# A nanobody against an archaeal DUF559 protein

The surface covered by this nanobody combined strands, a loop and neighboring helices, with hydrophobic side chains lying among charged ones. It belonged to a DUF559 domain-containing protein from an archaeon.

Target: MQNFDKEIHEEDFESSLEKLFWNTLMENNIKLPDENQKSIFDPINNAPYTRADFFYSPKLCVYIDGPPHDPNNFPKQHEKDNEITSELEIMGYDVFRIPLYNMDGAKEDILPFLEKLKEKIDKL

Starting nanobody: EVQLVESGGGLVQAGGSLRLSCAASGFSVSGNTMTWYRQAPGKEREWVAAIFYGGSTDYADSVKGRFTISRDNSKNTVYLQMNSLKPEDTAVYYCNVNLGPSISSGGRYWGQGTQVTVSS

Structure prediction before any mutation:
């Protein structure tokens, strides 16, 4: 049973998981991202739309979705994540989201995503 | 009903500081990207700062290091702290949200704006 929704500083969780992801890429000899914290601009309104945690040129946006993105606890935030993914794909980006909703064992939880990530990187 | 109300503008000397507020109702600021824009007379409206739904921020080059966007989710309010103000910062400042399902759909909302005037 969930106790209640809480507002938390997502940035605190994301920074820790982003470092873990980066280190896991290095340990597994996966190409490192070209940029971190990549703002994607809305061309209609000339303003930032979203910020990808990592980016591989020319089009691969990677999001590390920590506990605030868990659909069981934050269903509205998860819907927003899906809307952002769809809009980025309409703009011509490829989006790869890695769900790390449980901080315990997050490193082991990254490993199954590395082969799919590598496939996406190789197709760039 | 969606509303955005800016406040905190005024007249300030160059080098001074102001803090703008954008009080939102009808939606949650924490679940959406909130953006400050400004428009000087005779010029196109331009973005200056954004806070994304995840809490990270971005700034236009012209204000980076001088302006700070933040939010208080308990007050459903977004702030723009403006330091080291220059005459070039003189404009009407607007906050904005897009609540539509895509960037091209309807659902964009603006406040009425608050005037910032920086004297030399």
């Amino acid at each position: 049973m969930q106790n209640f929704d809480k507002e938390i500083h997502e940035e605190d969780f994301e920074s820790s998981l982003e470092k873990l992801f980066w280190n896991t890429l290095m340990e597994n000899n996966i190409k490192l991202p070209d940029e971190n914290q990549k703002s994607i601009f809305d061309p209609i309104n000339n303003a930032p739309y979203t910020r990808a945690d990592f980016f591989y040129s020319p089009k691969l946006c990677v999001y590390i979705d920590g506990p605030p993105h868990d659909p069981n606890n934050f269903p509205k935030q998860h819907e927003k994540d899906n809307e952002i993914t769809s809009e980025l794909e309409i703009m011509g980006y490829d989006v790869f989201r890695i769900p790390l909703y449980n901080m315990d064992g997050a490193k082991e939880d990254i490993l199954p995503f590395l082969e799919k990530l590598k496939e996406k990187i190789d197709k760039l | 009903e969606v509303q955005l109300v800016e406040s905190g503008g005024g007249l300030v000397q160059a080098g001074g500081s102001l803090r703008l507020s954008c009080a939102a109702s009808g939606f949650s600021v924490s679940g959406n990207t909130m953006t400050w824009y400004r428009q000087a007379p005779g010029k196109e409206r331009e973005w200056v700062a954004a806070i994304f739904y995840g809490g990270s921020t971005d700034y236009a080059d012209s204000v980076k290091g001088r302006f700070t966007i933040s939010r208080d989710n308990s007050k459903n309010t977004v702030y723009l702290q403006m330091n080291s103000l220059k005459p070039e910062d003189t404009a009407v400042y607007y906050c904005n949200v897009n609540l539509g399902p895509s960037i091209s759909s309807g659902g964009r909302y603006w406040g009425q704006g608050t005037q910032v005037t920086v004297s030399s």

All structures and outcomes here came from computational prediction, not measurement. Numbering is sequential along each chain, and residues are the nanobody's unless identified as the target's.

## 1. Position 52

We begin in CDR2, where F to Q at position 52 was computed to be strongly unfavorable. The phenylalanine had rested against target P48, Y49, T50 and R51. With glutamine, the nanobody could not be placed reliably, suggesting that this strand needed a broad nonpolar partner.

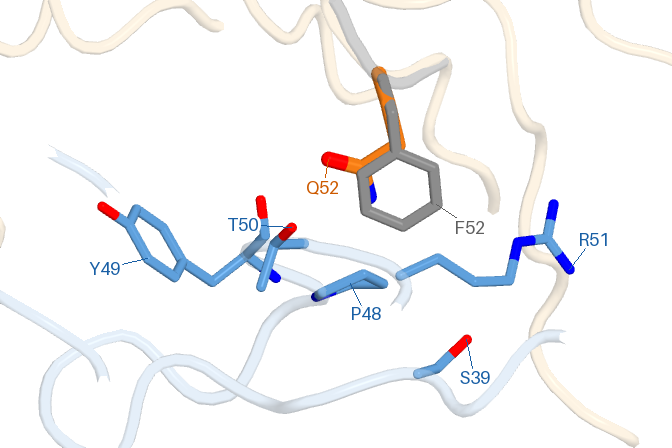
F (gray) to Q (orange) at position 52, with target S39 and P48 through R51 in blue. Here and below, any dashes link polar atoms that lie close in one sampled model; the description keeps to bonds found in a majority of the models.

## 2. Positions 53 and 58

Y to F at position 53, with D to N at position 58, gave a far poorer predicted binder. In CDR2, Y53 had hydrogen-bonded to target D81, and D58 had formed a salt bridge with target R51. Losing the hydroxyl, the charge or both may have mattered, but no dependable pose emerged.

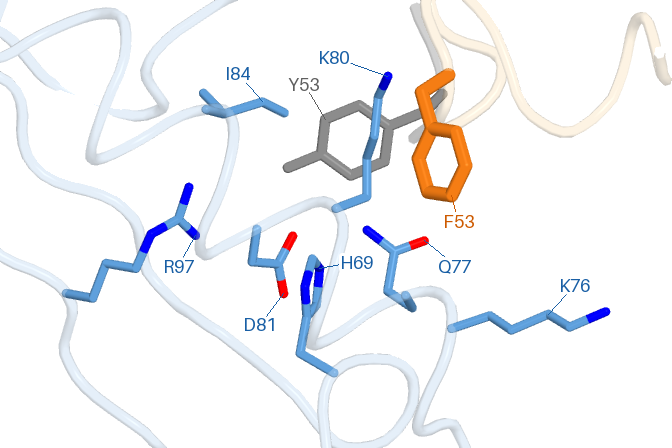
Y to F at position 53, with target H69, Q77, D81 and I84.

## 3. Position 104

In CDR3, S to W at position 104 was computed to be neutral. Serine had grazed target I44, whereas tryptophan lay against target P43, I44 and I90 and hydrogen-bonded to target E87. I103 lost its contact with target I44, perhaps offsetting those gains.

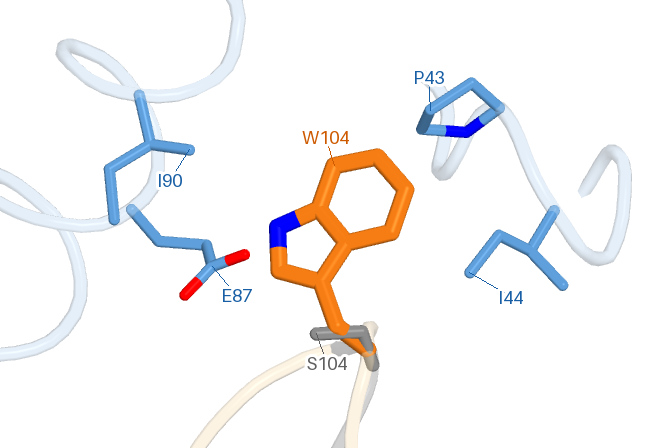
S to W at position 104, with target P43, I44, E87 and I90.

## 4. Position 108

R to N at position 108, also in CDR3, left predicted binding about the same. The shorter asparagine gave up arginine's packing against target N45 but kept a hydrogen bond to it, which may have sufficed.

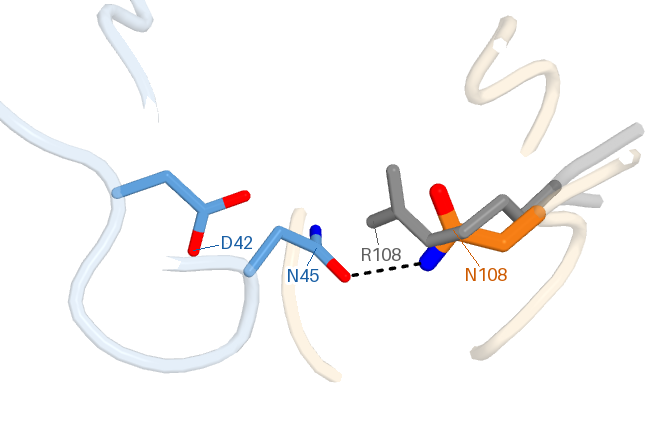
R to N at position 108, with target D42 and N45.

## 5. Positions 30 and 57

S to A at position 30 and T to N at position 57 were together computed to be neutral. Position 30, in CDR1, had no lasting target contact either way. Position 57, in CDR2, bonded to target R51 through its backbone, as asparagine still did. The starting design remained the best design so far.

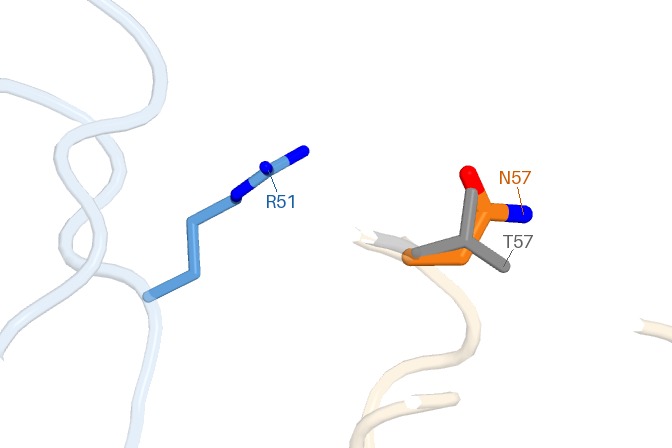
T to N at position 57, with target R51.

## 6. Position 101

P to G at position 101 was computed to be favorable and was carried forward. The CDR3 proline had only brushed target E83 and E87, while glycine made a backbone hydrogen bond to target Y49. The pose shifted, adding bonds from N32 to target K80 and from the I103 backbone to target E87, although Y37 and R108 lost theirs to target N45. A more flexible backbone may have let the loop settle better.

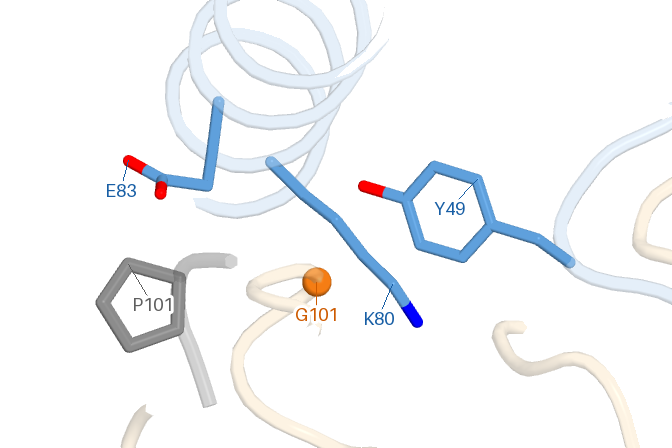
P to G at position 101, with the old binder overlaid on the new pose beside target Y49, K80 and E83.

## 7. Position 32

In CDR1, N to Y at position 32 made little difference to predicted binding and was not kept. A hydrogen bond to target K80 became a glancing contact. As the pose moved, T33, Y37 and Y53 gained hydrogen bonds while G101 lost its own, apparently an even exchange.

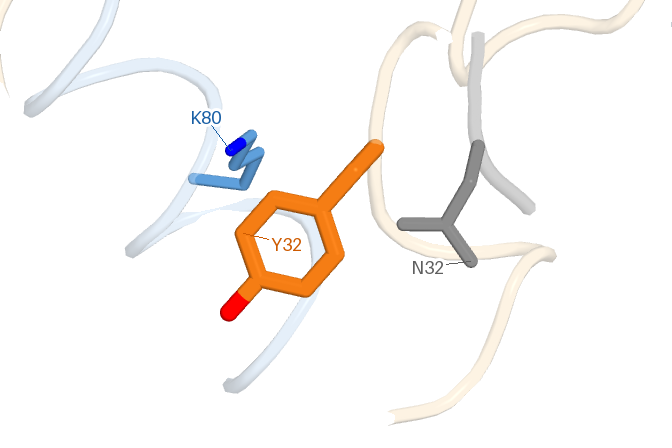
N to Y at position 32, with target K80.

## 8. Positions 102 and 103

S to T at position 102, with I to L at position 103, produced a better predicted binder, and both replacements were kept. Threonine preserved serine's hydrogen bond to target E87. In a shifted pose, it also took over I103's backbone bond to that glutamate and its packing against target Y49 and M91. Leucine instead met target I90, and N98 gained a bond to target D42. Threonine's extra methyl group plausibly suited this partly hydrophobic patch, but neither replacement was tested alone.

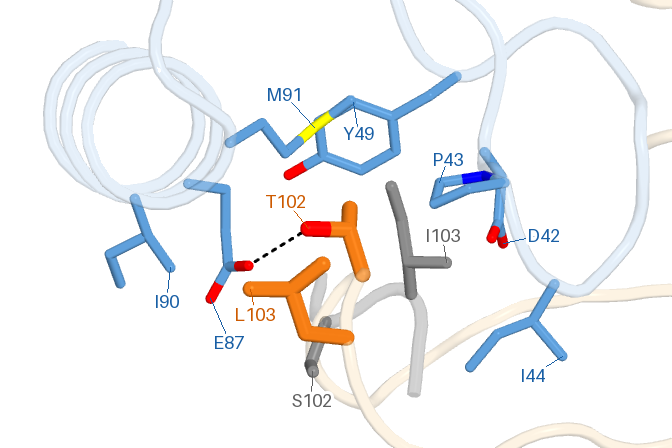
S to T at position 102 and I to L at position 103, with the old binder overlaid on the new pose beside target Y49, E87, I90 and M91.

## 9. Position 106

G to E at position 106 was computed to be neutral and was dropped. Neither residue at this CDR3 position engaged the target consistently, so the added charge had no evident partner.

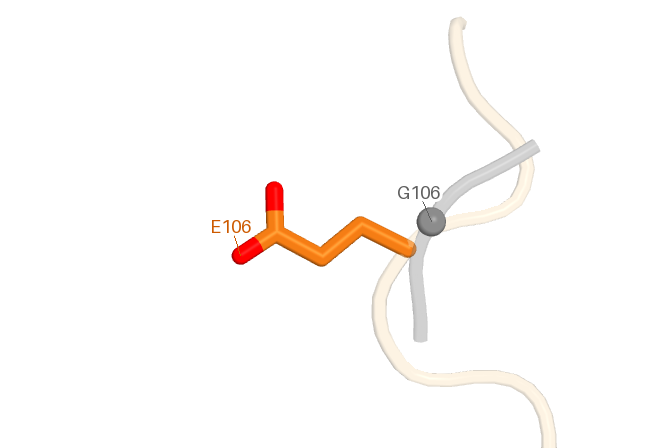
G to E at position 106, with no target residue near enough to show.

## 10. Positions 102 and 104

Combining T to S at position 102 with S to F at position 104 gave a poorer predicted binder. Phenylalanine reached target P43 and I44, but position 102 lost its hold on target Y49, E87 and M91, and N98 lost its bond to target D42. New packing on the target's loop apparently could not compensate.

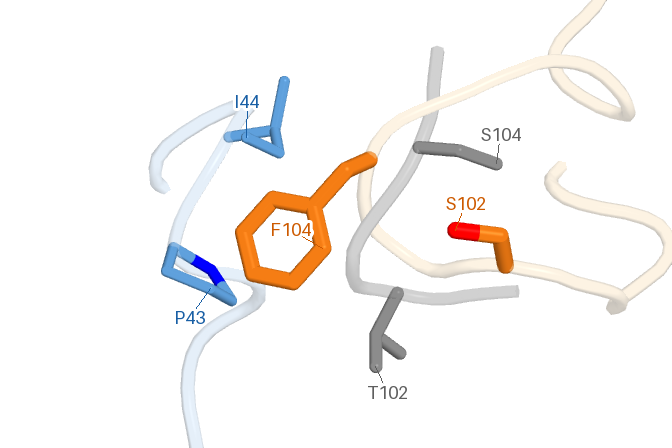
T to S at position 102 and S to F at position 104, with the old binder overlaid on the new pose beside target P43 and I44.

## 11. Position 108

R to W at position 108 was computed to be unfavorable. In the best design so far, arginine formed a salt bridge with target D42, leaned on target I44 and hydrogen-bonded to target N45. Tryptophan merely packed against that asparagine, suggesting that bulk was no substitute for polar bonds.

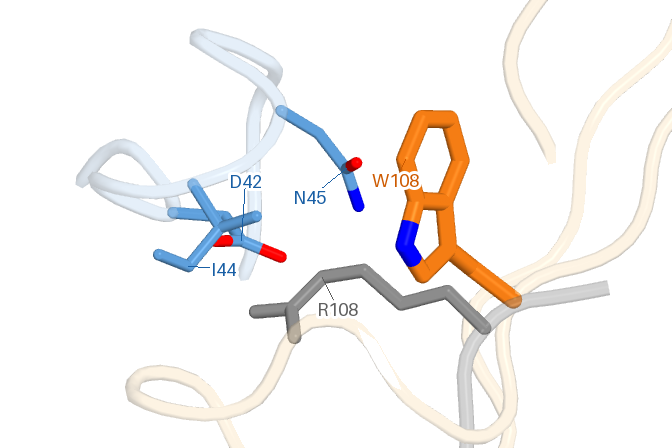
R to W at position 108, with target D42, I44 and N45.

## 12. Positions 33 and 102

T to K at position 33, with T to S at position 102, yielded a much poorer predicted binder. In CDR1, T33 had bonded to the backbone of target Y49. Lysine bonded to that of target P48 instead and lay against both residues. Serine kept the bonds to target E87 but lost target M91, and the N98 bond to target D42 again disappeared. A long, charged residue may have fitted poorly against the strand, though the two effects could not be separated.

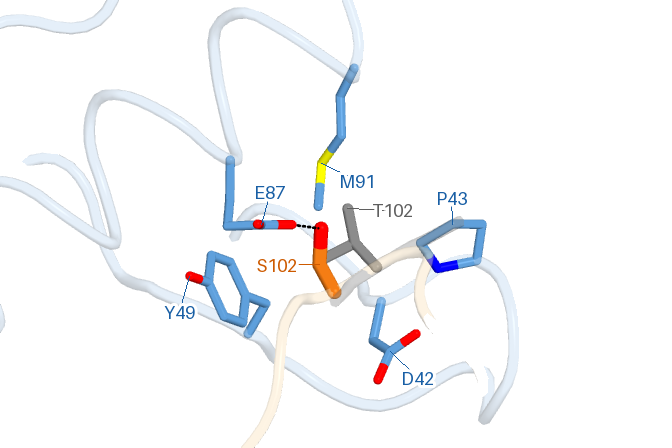
T to S at position 102, with target Y49, E87 and M91.

## 13. Position 108

R to P at position 108 was computed to be highly unfavorable. Proline lost the salt bridge to target D42 and scarcely reached target N45. T102 also lost its packing and its side-chain bond to target E87, so proline's constrained backbone may have disturbed the wider CDR3 loop.

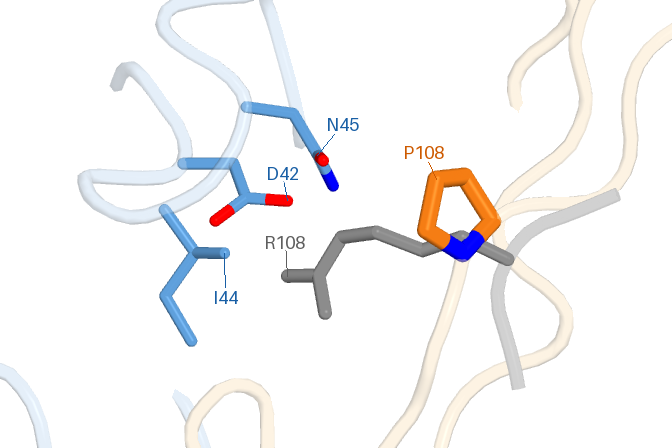
R to P at position 108, with target D42, I44 and N45.

## 14. Positions 55 and 102

G to K at position 55, with T to N at position 102, gave a comparable predicted binder, and neither was kept. In CDR2, lysine just reached target E10, where glycine had made no stable contact. Asparagine retained the packing on target Y49 and M91 and the backbone bond to target E87, suggesting that threonine's hydroxyl bond was dispensable.

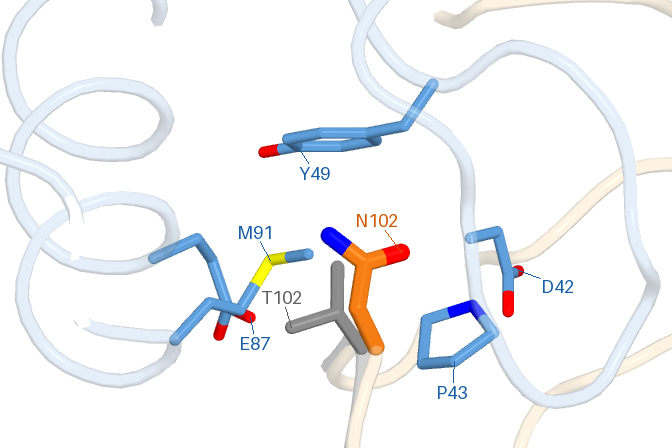
T to N at position 102, with target D42, Y49, E87 and M91.

## 15. Position 55

G to D at position 55 left the prediction essentially unchanged. Like glycine, aspartate found no persistent partner on the target, consistent with a tolerant position at the edge of the interface.

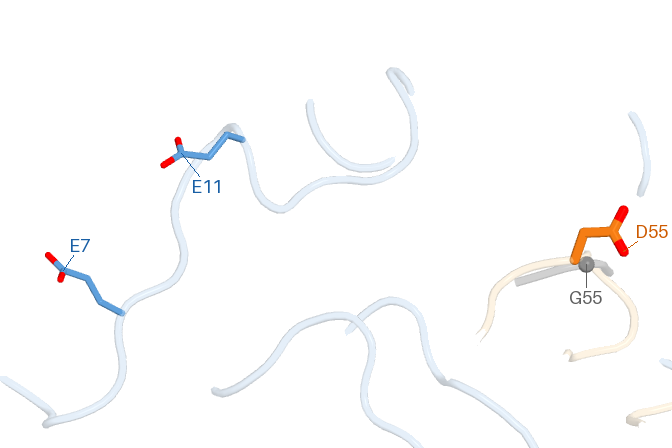
G to D at position 55, with target E7 and E11.

## 16. Positions 53 and 102

Y to H at position 53 and T to D at position 102 made a far poorer predicted binder, leaving the design from trial 8 in place. Histidine still bonded to target Q77 but lacked tyrosine's packing against target Q77, K80 and I84. Aspartate held none of threonine's contacts, possibly because target E87 repelled it. Either replacement could have driven the decline.

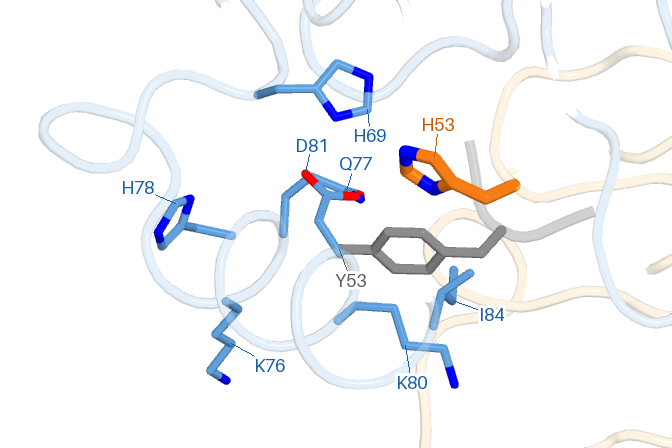
Y to H at position 53, with target Q77, K80 and I84.

## 17. Position 32

N to Y at position 32, tried again, was computed to be favorable and was kept. Tyrosine once more traded a hydrogen bond to target K80 for a faint contact, which did not explain the gain. This time, however, L103 added packing against target P43 and M91. The contrast with trial 7 suggested an indirect benefit that depended on the remodelled CDR3.

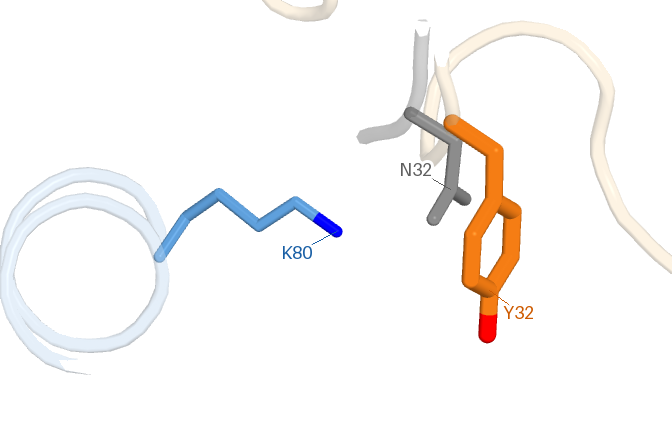
N to Y at position 32, beside target K80.

## The resulting design and what the target favored

The best design overall came from trial 17 and was a far better predicted binder than the start. It carried N to Y at position 32, P to G at position 101, S to T at position 102 and I to L at position 103.

Final nanobody: EVQLVESGGGLVQAGGSLRLSCAASGFSVSGYTMTWYRQAPGKEREWVAAIFYGGSTDYADSVKGRFTISRDNSKNTVYLQMNSLKPEDTAVYYCNVNLGGTLSSGGRYWGQGTQVTVSS

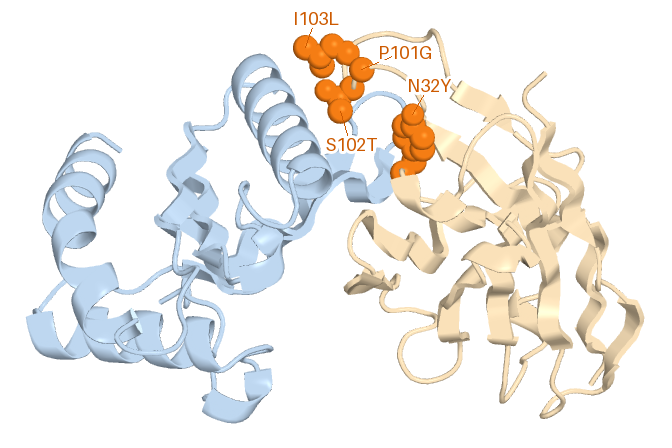
The final complex, with the target in pale blue, the binder in pale orange and the changed side chains as orange spheres.

Along the target's strands, the predictions favored aromatic cover from F52, accompanied by framework Y37 and W47, which were never varied. T33, D58 and the backbone at position 57 supplied hydrogen bonds, while Y53 rested on target Q77 and K80 in a helix.

In CDR3, they favored glycine at position 101 and a compact, uncharged residue at position 102 that could pack against target Y49 and M91 while bonding to target E87. Hydrophobic L103 sat alongside, and R108 supplied a positive charge for target D42 and a hydrogen bond for target N45.

The predictions argued against glutamine at position 52 and tryptophan or proline at position 108. Paired replacements also cast doubt on lysine at position 33, serine or aspartate at position 102, and changes to Y53 or D58. Trials that added bulk at position 104 or charge at positions 55 and 106 brought no predicted gain.